# Remodelling a two-helix binder on a bacterial acyl-CoA dehydrogenase family protein

The surface covered here is mostly greasy. On the target, Leu68, Leu71, Val72 and Phe75 line one helix, which continues through Glu76 and Gly79 to His81 and then turns at Gly82 and Ile83. Ala29, Arg30 and Ala33 form a second wall, and Leu88 and Leu93 a third. The target is an acyl-CoA dehydrogenase family protein from Bacteria, perhaps only one domain of it.

Target sequence: MRFLPTEEQVAFAEAIDEIVEGAGGADIARSWADGDTAAGLALWEQFAELGLLGLRVSEDEGGFGGSLSDLVVVFERLGYHGIPGPYLETVALLPGLVDAATRGELAAGAIATASVDGVA

The binder is a 65-residue minibinder. Its helix 1 runs along the Leu68–Gly82 stretch, and its helix 2 reaches Ala29, Ala33, Ile83, Leu88 and Leu93.

Starting design: HKLSKEEKEREKAMLVNAYLRMFGKAIKKYEKEYEEGKMSEETVNKLINSYLNDFKTLLEVLKKS

Here is the predicted structure of the unmutated complex.
Amino acid sequence: MRFLPTEEQVAFAEAIDEIVEGAGGADIARSWADGDTAAGLALWEQFAELGLLGLRVSEDEGGFGGSLSDLVVVFERLGYHGIPGPYLETVALLPGLVDAATRGELAAGAIATASVDGVA
Amino acid sequence: HKLSKEEKEREKAMLVNAYLRMFGKAIKKYEKEYEEGKMSEETVNKLINSYLNDFKTLLEVLKKS
């Protein structure tokens, strides 16, 4: 058992499941691949409100202030539902690559393309 | 981040593992959708390629950190 989630992580995972099912479930990925991103973007906005997009952004900067183990739980649920979109970039990579003002925007749901010119 | 070398390597491994678990579950989801006639092979390939591109980005970022 690689990662046994806490009660708070289970609740977060359950919230993700409920939001995805309410937003269209399996149809989200299919429509996204066909160029219809409306459902995926609506899901993105709900995840911003949940704190998912700012998971790795500090509370002082408008984020959730979550841990790497929280990220493992979140990504497992996104994969289970087959959710498309720049979640790896936004949640896991960009917070360490951008300034504080931009981290706040990521947490609020701004979609950004990473500029990875010699980063880290 | 006041992490030791060992802690930094553990975090990188956790992130790679998290991503691979996510990708593996997404593949299973897309394969099921394809088998049920709900998703075309072309659509499945587009979604899988999107994940592969993200993995390449992850590896490049980790190589420099």

Nothing here was measured: the structures are computed, and each change in binding reflects how a structure prediction model judged that variant's interface. Each mutant was compared with the current lead, at first the starting design.

## The Leu68 patch and the alanine wall

The first mutation was E11L, in helix 1 of the binder, where Glu11 packed against the target's Leu68. The mutant was a poorer predicted binder, so the starting design stayed the current lead. Leu11 still packed on Leu68, while binder residues Ala18 and Thr43 lost their contacts with Val72 and Ala33. The contacts at position 11 itself do not explain the result.

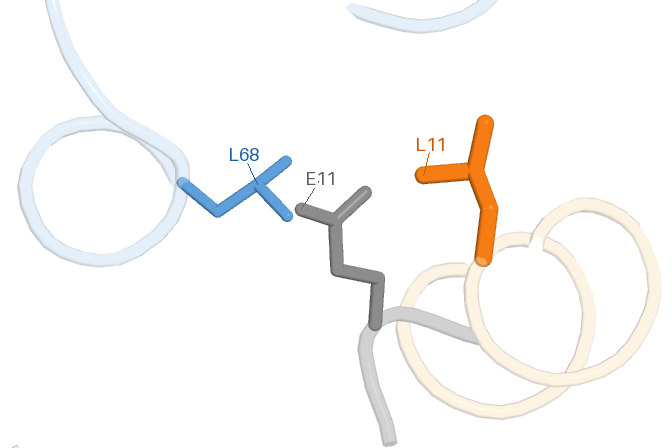
E11L beside the target's Leu68, with the old side chain in gray, the new one in orange and the target in blue. Here and below, any dashes link polar atoms that lie close in one sampled model; the text goes by what most predictions agree on, which may be fewer bonds.

L47W changed helix 2, where the binder's Leu47 sat against Ala29 and Ala33. It was predicted to be neutral, and the current lead was kept. Trp47 covered Ala29, Ala33, Trp32 and Pro84 and hydrogen-bonded to the backbone of Ala29. Elsewhere, Tyr51 lost its hydrogen bond to the backbone of Ile83 and Met22 its contact with Gly79, which may have offset the gains.

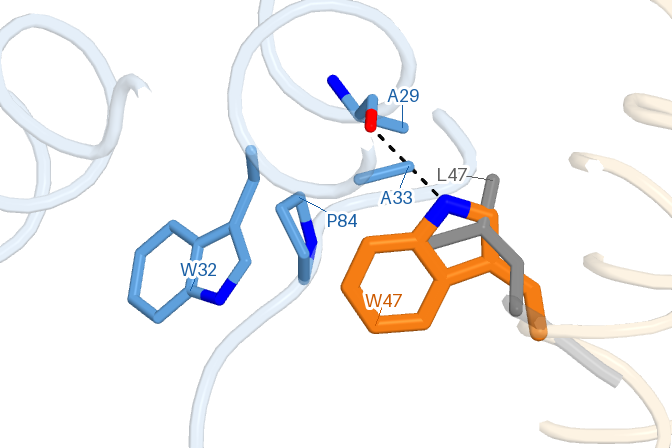
L47W with the target's Ala29, Trp32, Ala33 and Pro84.

## The turn at Gly82

K29R came next, near the end of helix 1, where the binder's Lys29 lay against His81. Predicted affinity was essentially unchanged, and the lead did not move. Arg29 kept the His81 contact and added a hydrogen bond to the backbone of Tyr80, though Met22 again lost Gly79. Keeping the positive charge probably made this a mild swap.

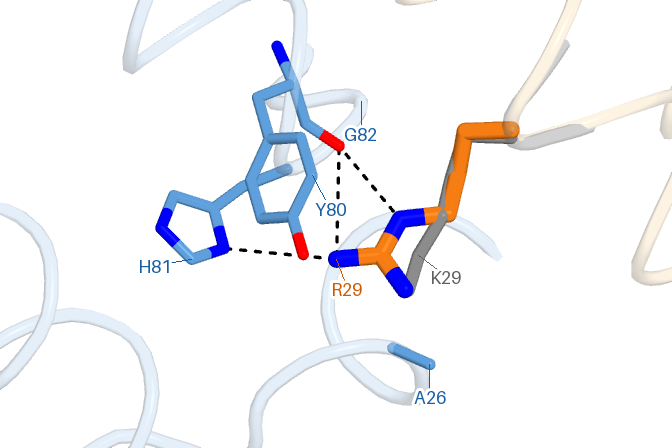
K29R with the target's Ala26, Tyr80, His81 and Gly82.

One residue along, Y30R replaced a tyrosine that packed on Gly82 and hydrogen-bonded to its backbone. The mutant was predicted to be strongly deleterious and was not carried forward. Arg30 could not be placed with confidence, so its contacts cannot be read. The loss of an aromatic ring for a charged chain is a likely cause.

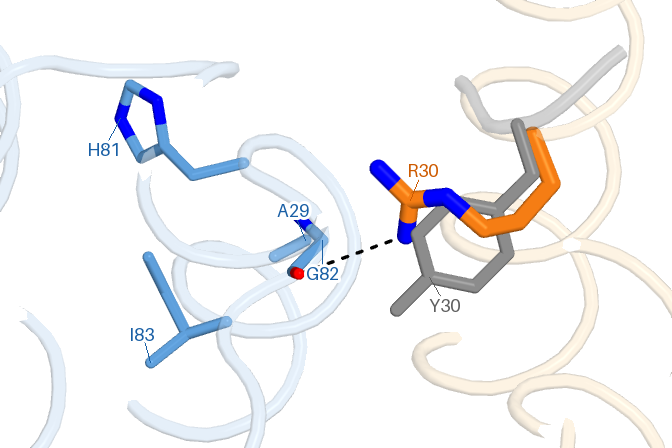
Y30R with the target's Ala29, His81, Gly82 and Ile83.

## Helix 2 and the loop before it

A double mutant, E11M + L47D, returned to two familiar positions: Glu11 on Leu68, and Leu47 on Ala29 and Ala33. It ranked far worse in the predictions, leaving the starting design in the lead. Neither new side chain had a reliable placement. A charged aspartate facing alanines may well have hurt, but this pair alone cannot divide the blame.

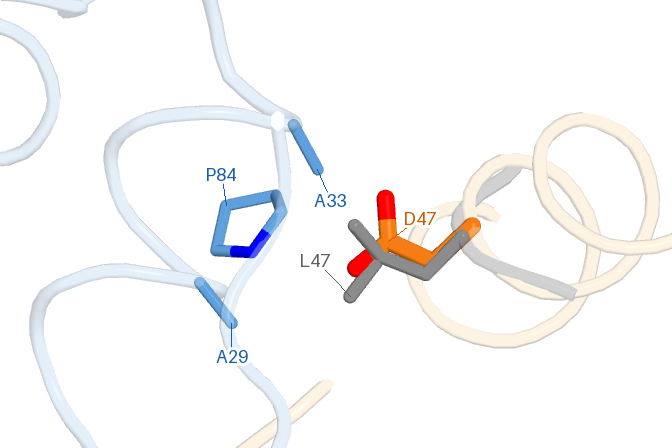
L47D, laid onto the earlier design's pose, with the target's Ala29, Ala33 and Pro84.

M39I altered the loop between the binder's helices, where Met39 packed on the target's Arg30. The mutation was predicted to be harmful, and the lead stood. Yet Ile39 still packed on Arg30, Met22 gained Leu78, and Lys46 gained a hydrogen bond to the backbone of Ala33. The listed contacts offer no explanation.

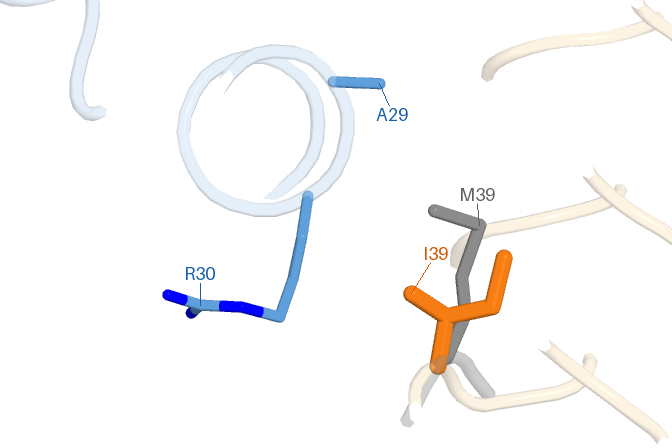
M39I with the target's Ala29 and Arg30.

L47A then tested position 47 by itself, again starting from the leucine on Ala29 and Ala33. Predicted affinity decreased, and the leucine was retained. Ala47 made no lasting contact with the target, and Lys25 lost Tyr80. The small side chain was probably too short to fill the space that leucine, or the earlier tryptophan, could cover.

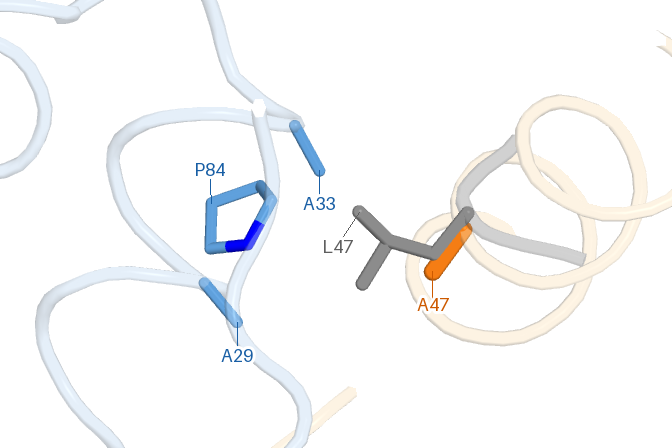
L47A with the target's Ala29, Ala33 and Pro84.

## Along helix 1, from Glu76 to Gly82

R21L exchanged a helix 1 arginine that only grazed the target's Glu76. The mutant was a better predicted binder and became the current lead. Leu21 packed on Glu76 and Met22 gained Leu78, while Lys25 lost Tyr80. Since arginine could in principle pair with glutamate, charge does not account for this; leucine may simply be easier to bury.

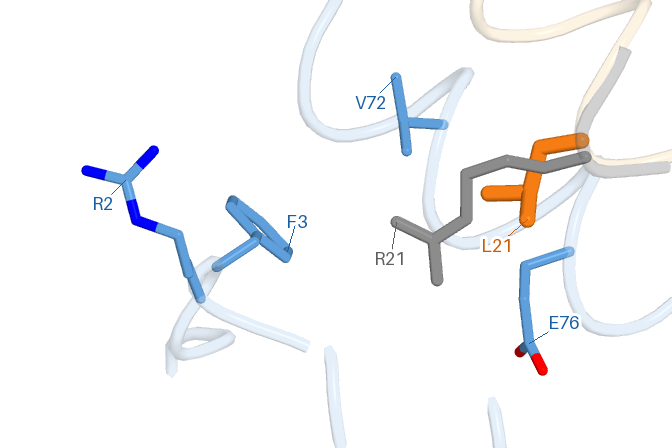
R21L with the target's Arg2, Phe3, Val72 and Glu76.

Y30E revisited the tyrosine on Gly82, this time with a negative charge. Predicted affinity dropped sharply, and the R21L design remained in the lead. Glu30 made only marginal contact with Ala29 and Gly82, and Lys29 lost Gly82, although Ala26 now packed on Gly79. Arginine and glutamate carry opposite charges and both fared badly, so the missing aromatic ring is the likelier culprit.

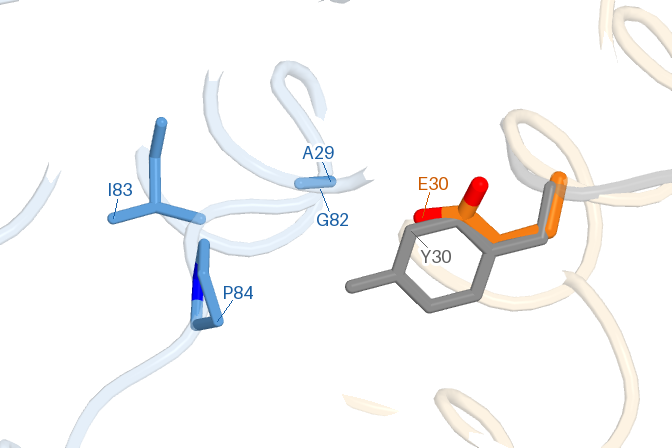
Y30E with the target's Ala29, Gly82, Ile83 and Pro84.

A26F enlarged a small helix 1 residue whose backbone hydrogen-bonded to the backbone of the target's Gly79. It was predicted to be severely harmful, and Ala26 was kept. The backbone bond survived, Phe26 packed on Leu78, Gly79 and Gly82, and the binder's Glu33 formed a salt bridge with Arg30. Met22 lost Leu78, however, and Leu58 lost Leu88. The ring was probably too bulky here, despite its added contacts.

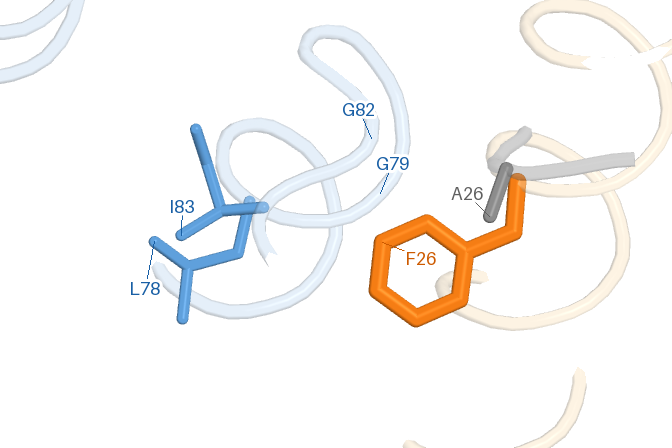
A26F with the target's Leu78, Gly79, Gly82 and Ile83.

K29F + T43G joined one change in each helix. In the current lead, Lys29 packed on His81 and Gly82, while Thr43 lightly touched Arg30, Ala33 and Asp34. Together the mutations were predicted to be beneficial, and the double mutant took over as the lead. Phe29 packed on Ala26, His81 and Gly82, whereas Gly43 kept only a slight contact with Ala33. Glu33 gained a salt bridge with Arg30; Lys38 packed on that same arginine despite their like charges, and Leu58 lost Leu88. The aromatic ring may have helped by covering more apolar surface, but the two mutations were not separated.

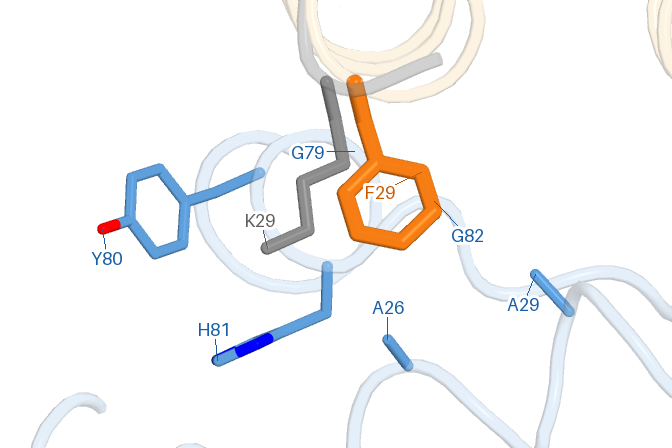
K29F with the target's Ala26, Ala29, Gly79, Tyr80, His81 and Gly82.

## The Leu93 edge and back to Leu68

T57I changed a helix 2 residue in faint contact with the target's Leu93 and Ala114. It was predicted to be harmless but no improvement, so the lead was unchanged. Ile57 touched Glu89 and Leu93 just as lightly, and Leu15 lost Leu68. With so little contact before or after, a small effect is unsurprising.

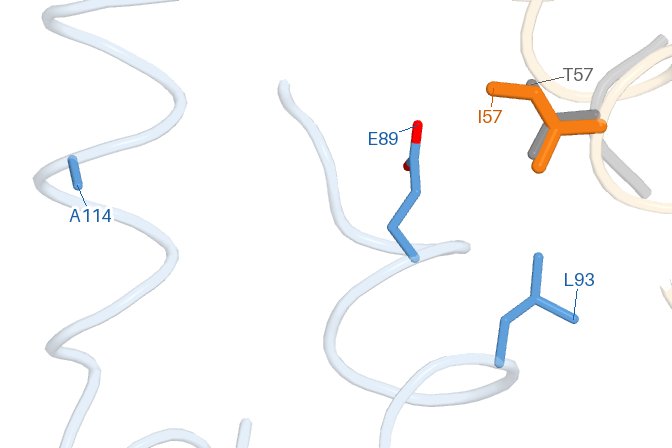
T57I with the target's Glu89, Leu93 and Ala114.

L15Q + A26L paired two helix 1 positions: Leu15, packed on Leu68, and Ala26, with its backbone bond to Gly79. The mutant ranked worse in the predictions and was set aside. Gln15 only skimmed Leu68 and Ala92. Leu26 kept the backbone bond and packed on Gly79 and Gly82; Leu58 regained Leu88, but Met39 lost Ala29. A polar group at 15, extra bulk at 26, or both could be responsible.

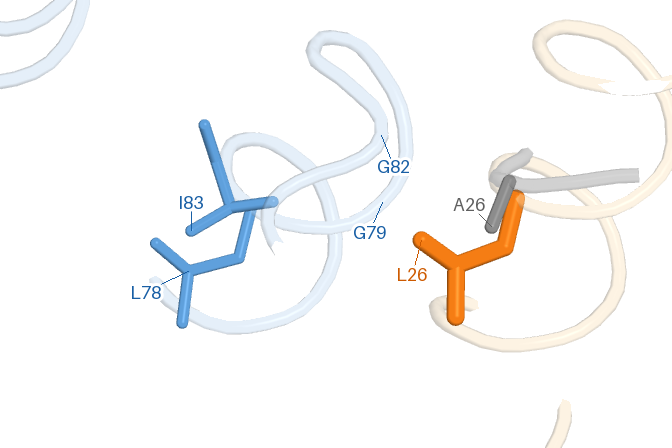
A26L with the target's Leu78, Gly79, Gly82 and Ile83.

L15V took position 15 alone, trimming the leucine that faced Leu68. The prediction was neutral, and the lead held. Val15 lightly touched Leu68, Leu71 and Ala92, while Val61 lost Leu93. Staying apolar probably kept the change tolerable.

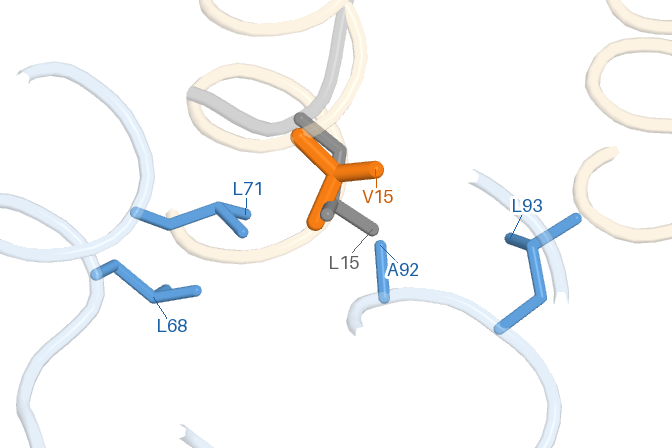
L15V with the target's Leu68, Leu71, Ala92 and Leu93.

L15I + K25N combined another apolar swap at 15 with a change to Lys25, which packed on Glu76 and Gly79 and formed a salt bridge with Glu76. This mutant, too, was predicted to be about as good as the lead, which stayed in place. Ile15 still packed on Leu68. Asn25 hydrogen-bonded to Glu76 and to its backbone, and packed on Gly79 and Tyr80; Lys46 lost Ala33. Those polar contacts may have made up for the lost charge pair.

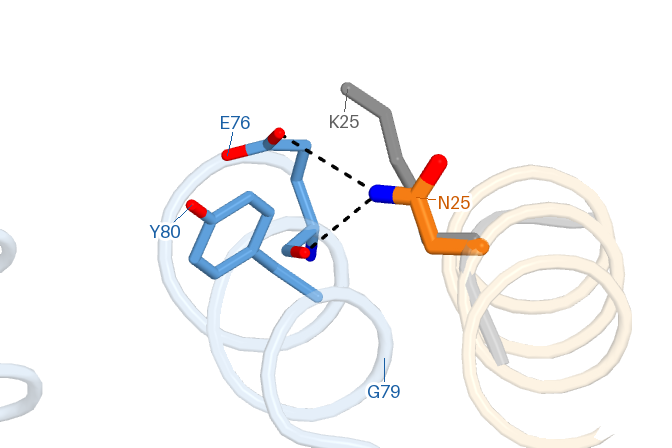
K25N with the target's Glu76, Gly79 and Tyr80.

## From the greasy helix to Glu89

M14I + A18R altered two helix 1 residues on the greasy helix: Met14 packed on Leu68, and Ala18 on Leu71 and Val72. Predicted affinity decreased greatly, and neither mutation was adopted. Ile14 barely reached Leu68, and Leu15 lost it. Arg18 packed on Leu71, Val72 and Phe75, and Leu58 gained Leu88 and Leu93, while Lys46 lost Ala33. A charge set among apolar residues is a plausible problem, though the pair was not split.

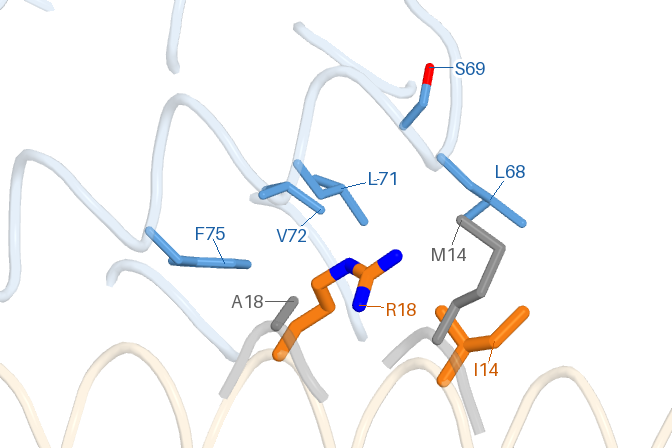
A18R and M14I with the target's Leu68, Ser69, Leu71, Val72 and Phe75.

D54K reversed the charge of a helix 2 residue lying close to the target's Glu89, which is also negative. The mutant was a better predicted binder and became the lead. Lys54 packed on Glu89 and formed a salt bridge with it, even as Leu15 lost Leu68 and Ala18 lost Leu71. Replacing repulsion with attraction is the likely reason.

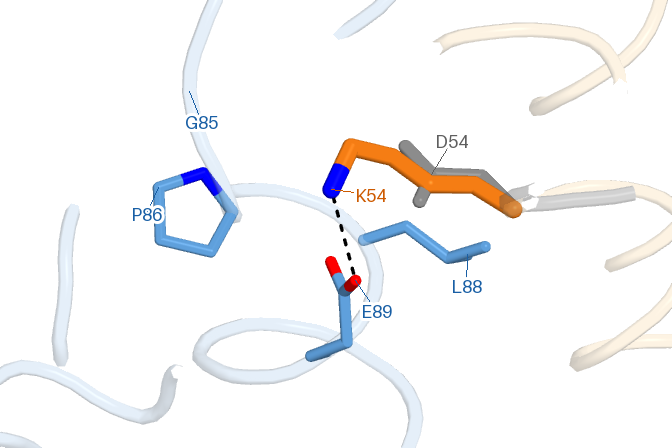
D54K with the target's Gly85, Pro86, Leu88 and Glu89.

This last lead was the best design overall. It carried R21L, K29F, T43G and D54K, and was predicted to bind far better than the starting design.

Final design: HKLSKEEKEREKAMLVNAYLLMFGKAIKFYEKEYEEGKMSEEGVNKLINSYLNKFKTLLEVLKKS

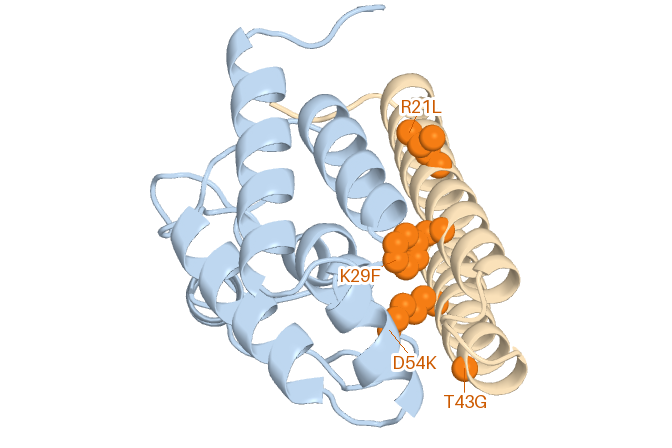
The whole final complex, with the target in pale blue, the binder in pale orange and the side chains that differ from the start as orange spheres.

## What this target wants from a binder

The predictions favor a binder that matches the greasy helix with apolar side chains and saves charge for the places where the target offers a partner. Position 30 should stay tyrosine: both charged replacements were strongly disfavored. Position 47 needs bulk against Ala29 and Ala33, since leucine and tryptophan ranked alike and alanine fell behind. Position 26 is best kept small; phenylalanine was sharply worse, and leucine was worse in a pair.

Position 15 accepted valine alone and isoleucine in a pair, so an apolar residue seems sufficient, while glutamine remains doubtful. Leucine suited position 21. Phenylalanine at 29 looks promising, but it was tested only alongside T43G. Near Glu89, a positive residue at 54 is favored over a negative one. Facing Glu76, lysine at 25 serves well, and asparagine may do so too.

Glu11 and Met39 are best left alone, though the contacts do not show why. Above all, more contacts did not guarantee a better prediction: A26F added several and still ranked far worse.